Designing a nanobody against gamma-soluble NSF attachment protein

The target, gamma-soluble NSF attachment protein from Poaceae: VPCVQAYLSAIIIYLYAHDFQQAQKCYNDCSEVQGFLSSDQNRCAMKLLSAYEEGDAEEIKRAAQSSAINHLDHVVIRLARKLPTGDLQAIKKDVGGDDGDSLDEDDLT

The starting nanobody, numbered sequentially along its chain: DVQLVESGGGLVQAGGSLRVSCAASGRTSGILLMGWFRQAPGKEREFVAAIGMLLGTTYYADSVKGRFTISRDSAKNTVYLQMNSLKPEDTAVYYCAATEGIKRLPPSSEEIYDYWGQGTQVTVSS

Structure prediction before any mutation:
């Protein structure tokens, strides 16, 4: 369902940007969308958010590889693969979303 | 460059209630946990309660469980600690604290908290 995919995509974008407050707001807004609470997208979002709250870097990586993410826009899939897992220094000074680095680096690995 | 400002402290009789607040300002979008610690005179600072900013999961020290409730208003970057059934041993300076980014230690661990407020005095008279 495109609406629930859009919410999962937004949560991933916010997590990538270290904007945890907007990720939380987005997730709360999703709870009012018909079909989200029973969706694979909700389960994926819950796993990601829980892993971030608990500091579980391995679960962040596992949740980012879930099949629900494979249905998203290609750009969002690449962002999910780059989700921060516990190193703040690289992001804190330079959170700007799409900086100079290319999101087209999926060919590298 | 996150500032935490506590408010709501004061003097209250045993058995009474008090609510303290912590407002966060500055670059707050990266905060994952906010919580409360307290320090009584001559004692080590101890964990009271914490709340996760993504899902709202709450954590409490055993000594306050059932009496204190932590909550948040994410729209205002504010965390509240409702303290009921107060006892003289709850007398302390209450400090707000916040964790930026992912830490791999429990919310009760003082060392994960990057930002601290100045504290607000809570005094419970017998």
């Amino acid at each position: 369902v495109p609406c629930v995919q859009a919410y999962l995509s937004a949560i991933i974008i916010y997590l990538y940007a270290h904007d945890f407050q907007q990720a939380q707001k987005c997730y709360n807004d999703c709870s009012e969308v018909q079909g989200f609470l029973s969706s694979d997208q909700n389960r994926c979002a819950m796993k990601l958010l829980s892993a971030y709250e608990e500091g579980d870097a391995e679960e962040i990586k596992r949740a980012a590889q879930s099949s629900a993410i494979n249905h998203l826009d290609h750009v969002v899939i690449r962002l999910a693969r780059k989700l921060p897992t516990g190193d703040l220094q690289a992001i804190k000074k330079d959170v700007g979303g799409d900086d100079g680095d290319s999101l087209d680096e999926d060919d590298l690995t | 460059d996150v500032q935490l400002v506590e408010s709501g402290g004061g003097l209250v009789q045993a058995g009474g209630s008090l609510r303290v607040s912590c407002a966060a300002s500055g670059r707050t979008s990266g905060i994952l946990l906010m919580g409360w610690f307290r320090q009584a005179p001559g004692k080590e600072r101890e964990f009271v309660a914490a709340i996760g900013m993504l899902l709202g999961t709450t954590y409490y020290a055993d000594s306050v469980k059932g009496r204190f409730t932590i909550s948040r208003d994410s729209a205002k970057n504010t965390v509240y600690l409702q303290m009921n059934s107060l006892k003289p041993e709850d007398t302390a300076v209450y400090y707000c604290a916040a964790t930026e980014g992912i830490k791999r230690l429990p919310p009760s661990s003082e060392e994960i908290y990057d930002y601290w407020g100045q504290g607000t005095q809570v005094t419970v008279s017998s």

All structures here are computed, and every effect on binding is judged from those models rather than measured.

1. Binder G56, in CDR2, hydrogen bonds through its backbone to target E53. What does G56V do? Result: The mutant ranks worse than the starting design and has no reliable pose. A branched side chain may fit poorly where the backbone lies so close to the target.

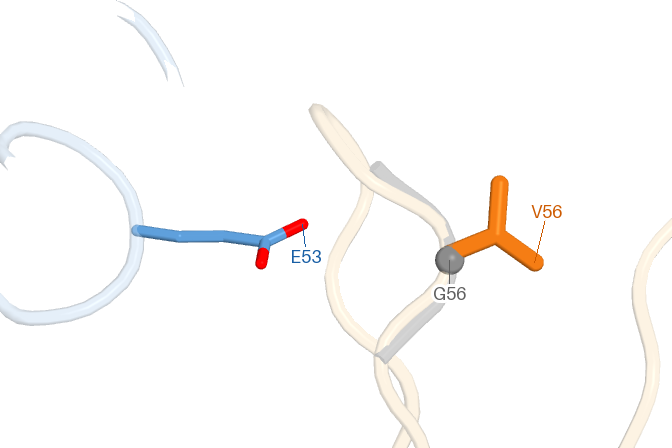
G56V is overlaid on the earlier pose near target E53, with the old side chain gray, the new one orange and target residues blue. Throughout, dashed lines are the polar contacts of just the one model drawn; some don't hold up in repeat predictions, and the text doesn't count them.

2. Binder M53 in CDR2 grazes target Q24 and E53, while L105, S109 and E111 in CDR3 make no lasting contact. How do M53L, L105R, S109N and E111G fare together? Result: They are predicted to be neutral and are not kept. L53 forms a backbone hydrogen bond to target E53, and the CDR3 positions still do not engage, which may explain their tolerance.

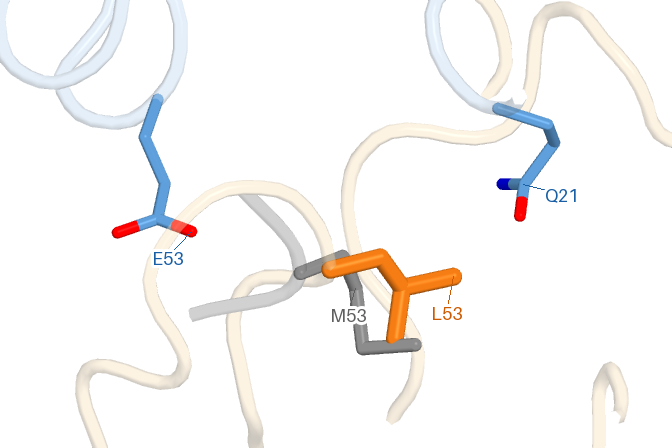
M53L is shown with target Q21 and E53.

3. Binder L54 packs against target F20, Q24, L49 and E53, bonding to E53 through its backbone. Binder L32 rests on F20, G101 skims it, and R27 has no stable partner. What follows from R27L, L32F, L54I and G101P? Result: The set is predicted to be strongly deleterious, with no dependable pose. Reshaping the side chains around F20 may spoil the fit, but no single substitution can be blamed.

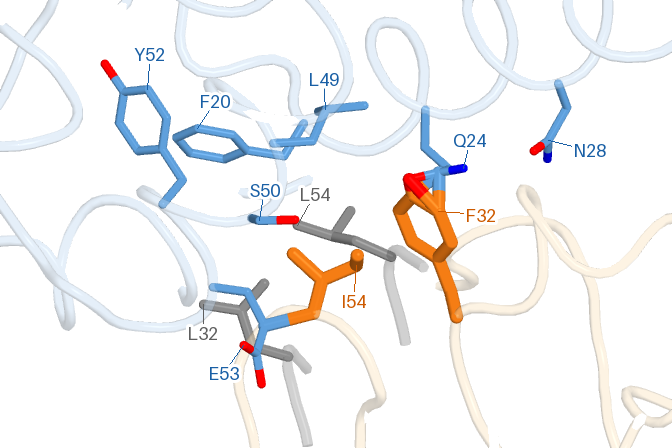
L54I and L32F appear with target F20, Q24, L49 and E53.

4. In CDR1, binder S29 shares a backbone-to-backbone hydrogen bond with target F20. What is the effect of S29D? Result: It is expected to reduce affinity sharply, and the model settles on no convincing complex. A backbone bond needs no particular side chain, so the trouble may be the added negative charge near target D19.

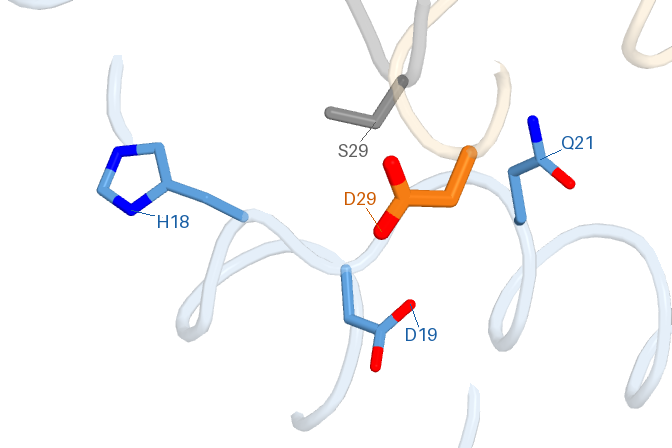
S29D is shown with target H18, D19 and Q21.

5. Binder L55 in CDR2 lies against target Y27, L49, S50 and E53, with a backbone hydrogen bond to E53. How does L55F compare? Result: It ranks far worse, and its placement is uncertain. Phenylalanine is also hydrophobic, so this patch probably selects for shape as well.

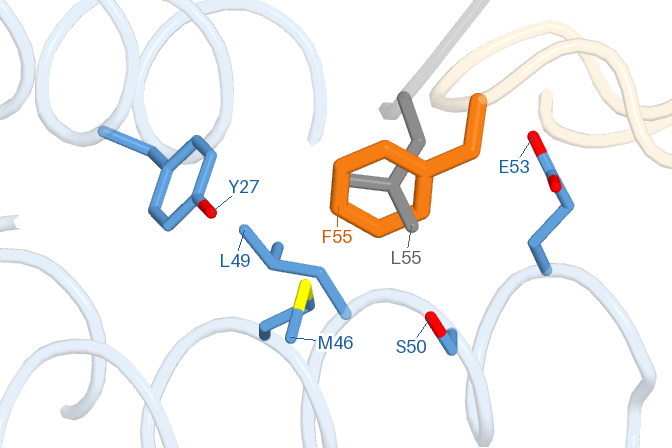
L55F is shown among target Y27, M46, L49, S50 and E53.

6. Binder I102 in CDR3 contacts target Y52, G55, T85 and G86. What happens with its isomer, in I102L? Result: The substitution is predicted to improve binding, and this mutant becomes the running best. L102 keeps Y52 and G55 but trades T85 and G86 for I60 and P84. Branching farther from the backbone seems to let it reach these more hydrophobic partners.

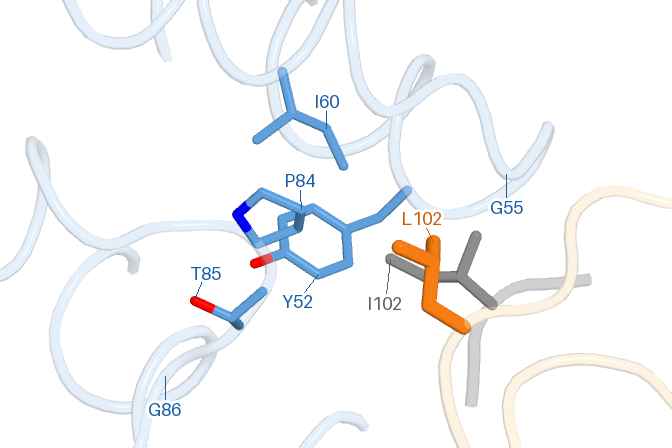
I102L is shown with target Y52, G55, I60, P84, T85 and G86.

7. In the running best, binder R104 in CDR3 only brushes target G55. What does R104K change? Result: It is predicted to be deleterious and is dropped. K104 makes no persistent contact, but so little is lost that the contacts do not explain the outcome.

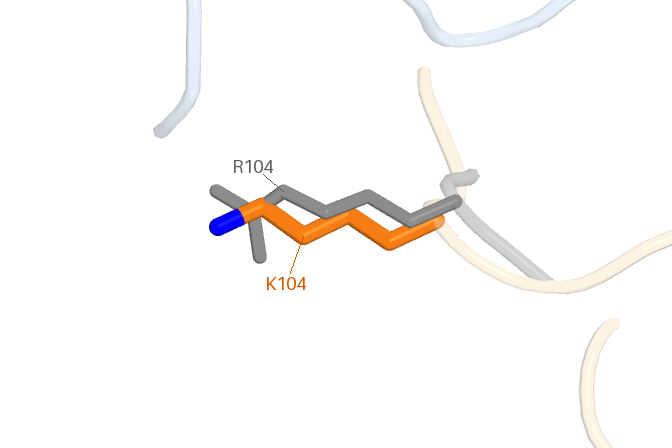
R104K is shown with the old binder overlaid on the new pose and no target residue near enough to draw.

8. Binder L32 in CDR1 packs against target F20. How does a long, charged side chain do here, in L32R? Result: It is expected to enhance affinity and joins L102 in the running best. R32 still covers F20, reaches target E53 and G55, and hydrogen bonds to the E53 backbone. Binder L54 also gains packing on Y52 and E53. Arginine probably suits the site because its hydrocarbon stem can lie on the ring while its polar tip finds a partner.

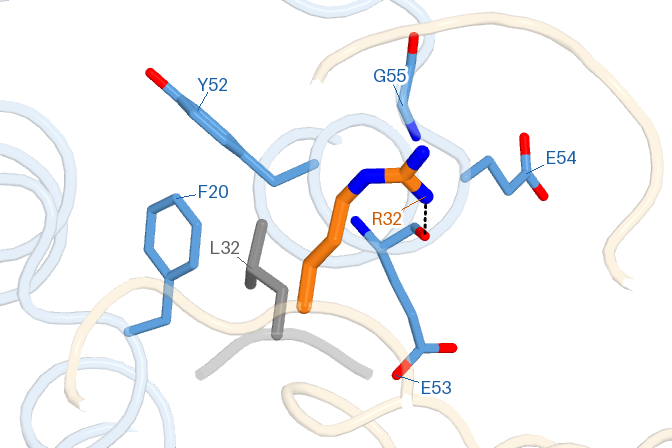
L32R is shown with target F20, Y52, E53, E54 and G55.

9. Binder R32 now bridges target F20, E53 and G55, and binder L55 covers target Y27, L49 and S50. Binder G30 lightly touches target H18 and F20, as Y59 does E53. What comes of G30W, R32Y, L55S and Y59N? Result: The mutant ranks far below the running best and cannot be placed with confidence. Losing both arginine's bond and leucine's packing is a plausible cause, though the effects cannot be separated.

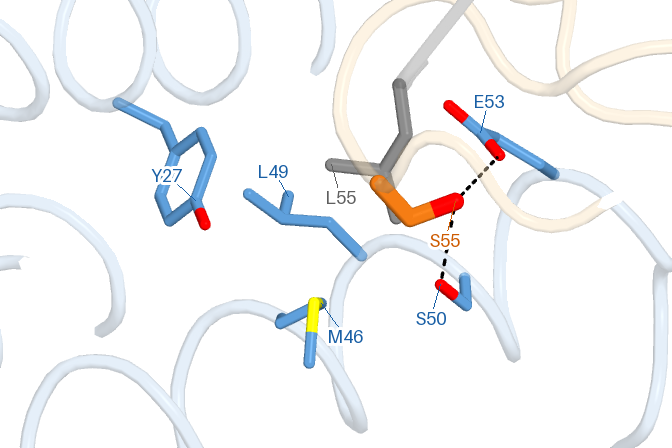
L55S is shown with target Y27, M46, L49, S50 and E53.

10. Binder R32 packs against target F20, E53 and G55 and bonds to the E53 backbone. What does R32W do alone? Result: It is predicted to impair binding severely, leaving no trustworthy pose. Since leucine is tolerated and arginine favored, the site appears to prefer a flexible chain to a broad ring.

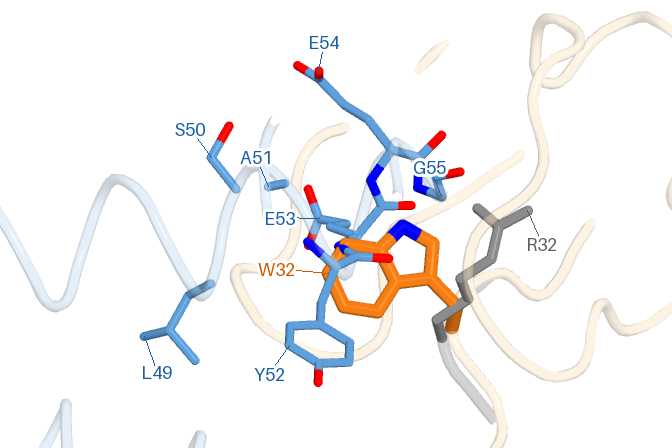
R32W is overlaid on the earlier pose near target Y52, E53, E54 and G55.

11. Binder G52 in CDR2 makes only glancing contact with target E53. Where does G52S rank? Result: It ranks far worse, with no well-defined complex. So faint a contact hardly accounts for this. Glycine may be needed to shape the loop or leave room for its neighbors.

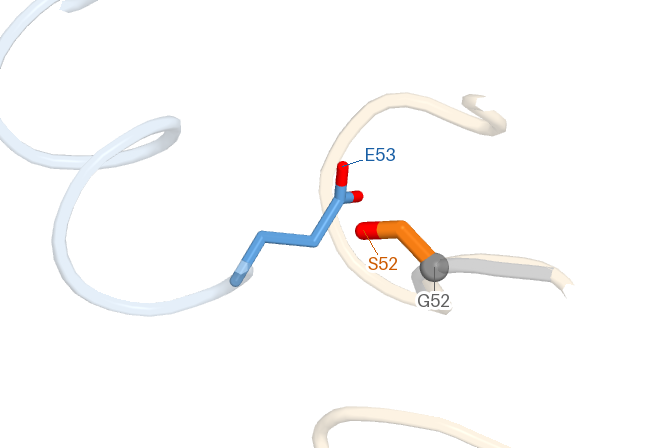
G52S is overlaid on the earlier pose beside target E53.

12. Binder L55 covers target Y27, L49 and S50, and both it and G56 bond to E53 through the backbone. Binder G52 skims E53, while K103 skims target E54 and G55. What about G52V, L55N, G56H and K103R? Result: A large loss of affinity is expected, and no credible pose emerges. Each of these CDR2 positions has already proved sensitive in the models, so little can be learned about K103R.

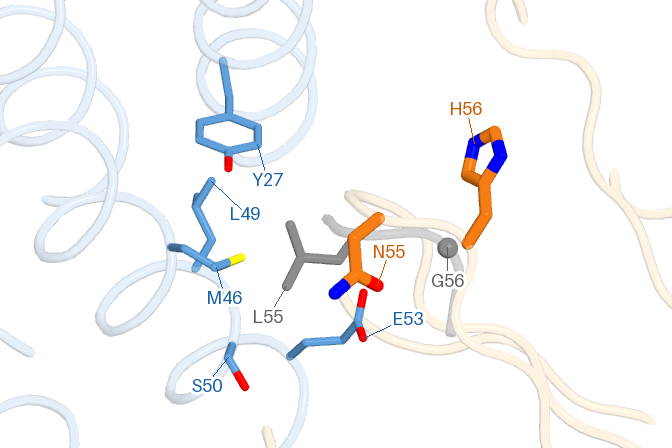
L55N and G56H are overlaid on the earlier pose near target Y27, L49, S50 and E53.

13. Binder L55 rests on target Y27, L49 and S50. How does L55Y, with its ring and hydroxyl, fare? Result: It is predicted to be highly deleterious, and the pose is unresolved. As with phenylalanine, the ring is probably the wrong shape for this patch.

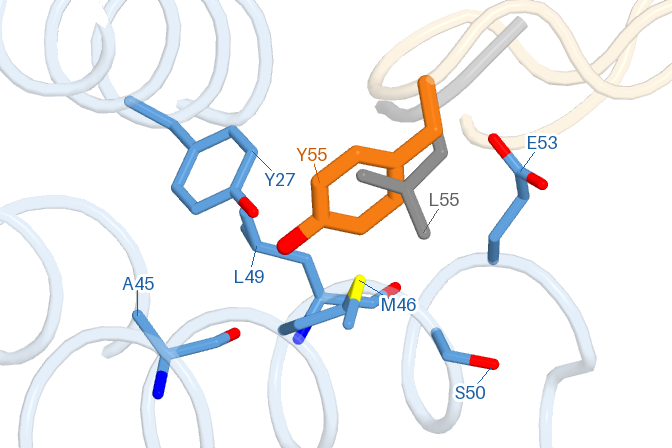
L55Y is overlaid on the earlier pose among target Y27, M46, L49, S50 and E53.

14. Binder G30 grazes target H18 and F20, binder T57 hydrogen bonds to target E53, and binder Y59 just reaches E53. Binder R104 now packs against target D56 and forms a salt bridge with it. What do G30S, T57K, Y59V and R104K do together? Result: They are predicted to be beneficial, and all enter the running best. S30 hydrogen bonds to the target H18 backbone. K57 bonds to E53 through its backbone and makes a salt bridge with target E54, while V59 has no lasting contact. K104 retains the D56 contacts and adds a backbone-to-backbone bond with target G55. Positive charge likely suits this acidic stretch, but no substitution can take the credit, and R104K alone ranked worse in an earlier design.

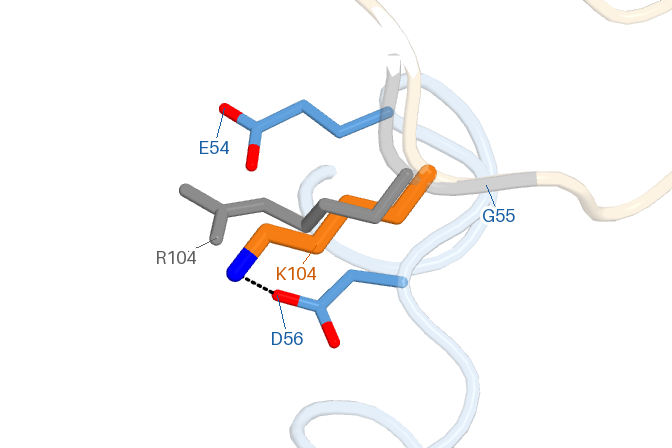
R104K is shown with target E54, G55 and D56.

15. Binder S29 pairs its backbone with target F20 and Q21. Binder L54 packs against target F20, L49, Y52 and E53, and like G56 bonds to E53 through its backbone. Binder L102 contacts target Y52, G55 and P84. How do S29W, L54F, G56A and L102I compare? Result: The mutant ranks much worse. The backbone bonds at these positions survive, W29 packs on target D19 and Q21, and I102 adds target A57. F54 leaves Y52 and spreads onto target Q24, Y27, M46 and S50. Meanwhile binder L55 loses Y27 and L49, and S30 loses its bond to H18. The ring may displace L55, so added contacts need not mean a better fit.

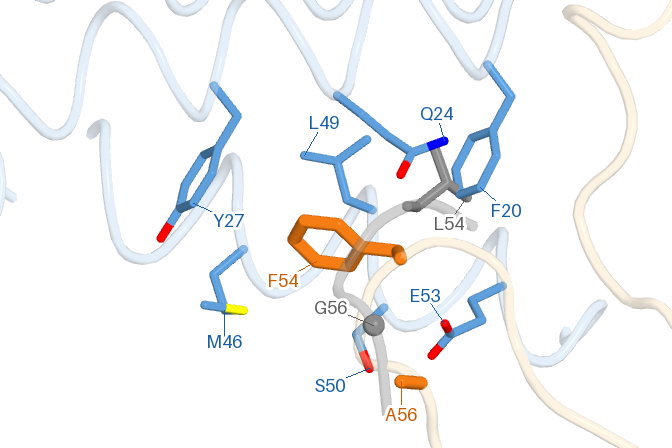
L54F and G56A appear with target F20, Q24, Y27, M46, L49, S50 and E53.

16. Binder L102 sits against target Y52, G55 and P84. What is the effect of L102Y? Result: It is predicted to impair binding. Y102 keeps those partners, adds target H18, I60 and G86, and hydrogen bonds to H18. However, binder S30 loses its bond to H18, and K104 its backbone bond to G55. The larger residue seems to make its contacts at the expense of others.

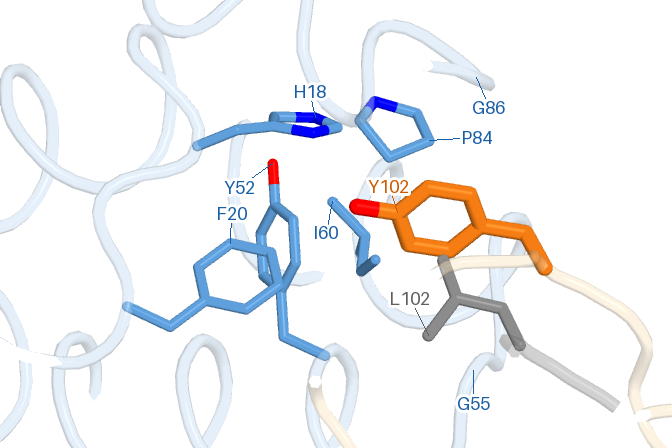
L102Y is shown with target H18, Y52, G55, I60, P84 and G86.

17. Binder L55 packs against target Y27, L49 and S50. What happens with the smaller side chain of L55T? Result: Affinity is expected to fall steeply, and no pose is convincing. Threonine is probably too short and polar to cover the patch. With the aromatic mutants, this suggests a close match to leucine's size and shape.

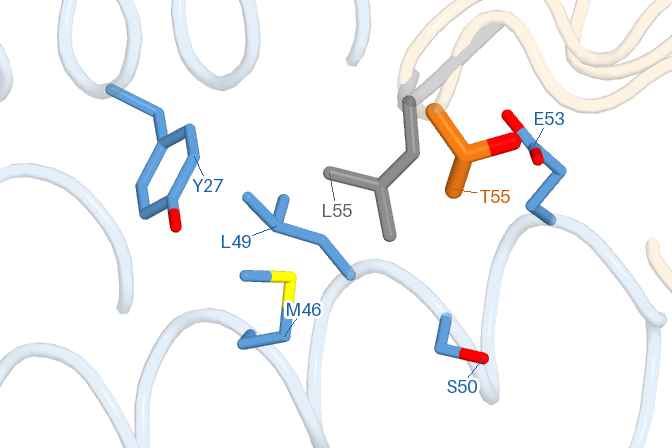
L55T is overlaid on the earlier pose near target Y27, M46, L49, S50 and E53.

18. Binder S29 bonds to the backbone of target F20 and Q21, and binder G52 skims target E53. Binder L55 covers target Y27, L49 and S50, while L102 covers target Y52, G55 and P84. What follows from S29G, G52S, L55F and L102D? Result: The combination ranks far worse and yields no reliable complex. G52S and L55F each did so alone, so the roles of S29G and of a charge at 102 remain uncertain.

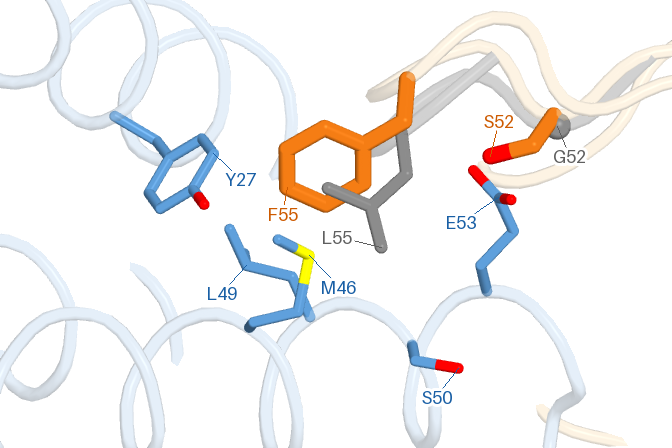
L55F and G52S are overlaid on the earlier pose near target Y27, L49, S50 and E53.

The best design overall is mutant 14, which ranks far better than the start and has a confidently predicted interface. It carries G30S, L32R, T57K, Y59V, I102L and R104K.

Its sequence: DVQLVESGGGLVQAGGSLRVSCAASGRTSSIRLMGWFRQAPGKEREFVAAIGMLLGKTVYADSVKGRFTISRDSAKNTVYLQMNSLKPEDTAVYYCAATEGLKKLPPSSEEIYDYWGQGTQVTVSS

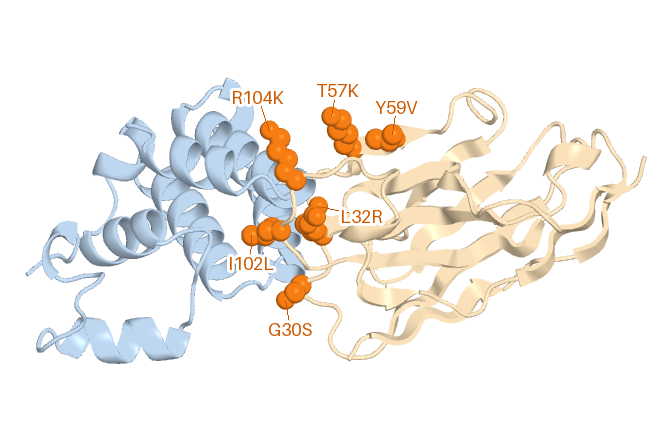
The final complex is shown with the target pale blue, the binder pale orange and the side chains that differ from the start as orange spheres.

The predictions favor a binder whose CDR2 backbone, from 53 to 57, hydrogen bonds to target E53, with glycine retained at binder 52 and 56. Leucines carry the hydrophobic packing: binder L54 on target F20, L49 and Y52, binder L55 on target Y27, L49 and S50, and binder L102 on target Y52, G55 and P84. Arginine at binder 32 both covers F20 and bonds to the E53 backbone.

Around this core, the models favor serines at binder 29 and 30 along the backbone of target H18, F20 and Q21, and positive side chains at binder 57 and 104 facing target E54 and D56, although the choices at 30, 57 and 104 are supported only as a group. They disfavor aromatic rings at binder 32, 55 and 102, and possibly 54, as well as a short polar residue at 55, aspartate at 29, serine at 52 and valine at 56.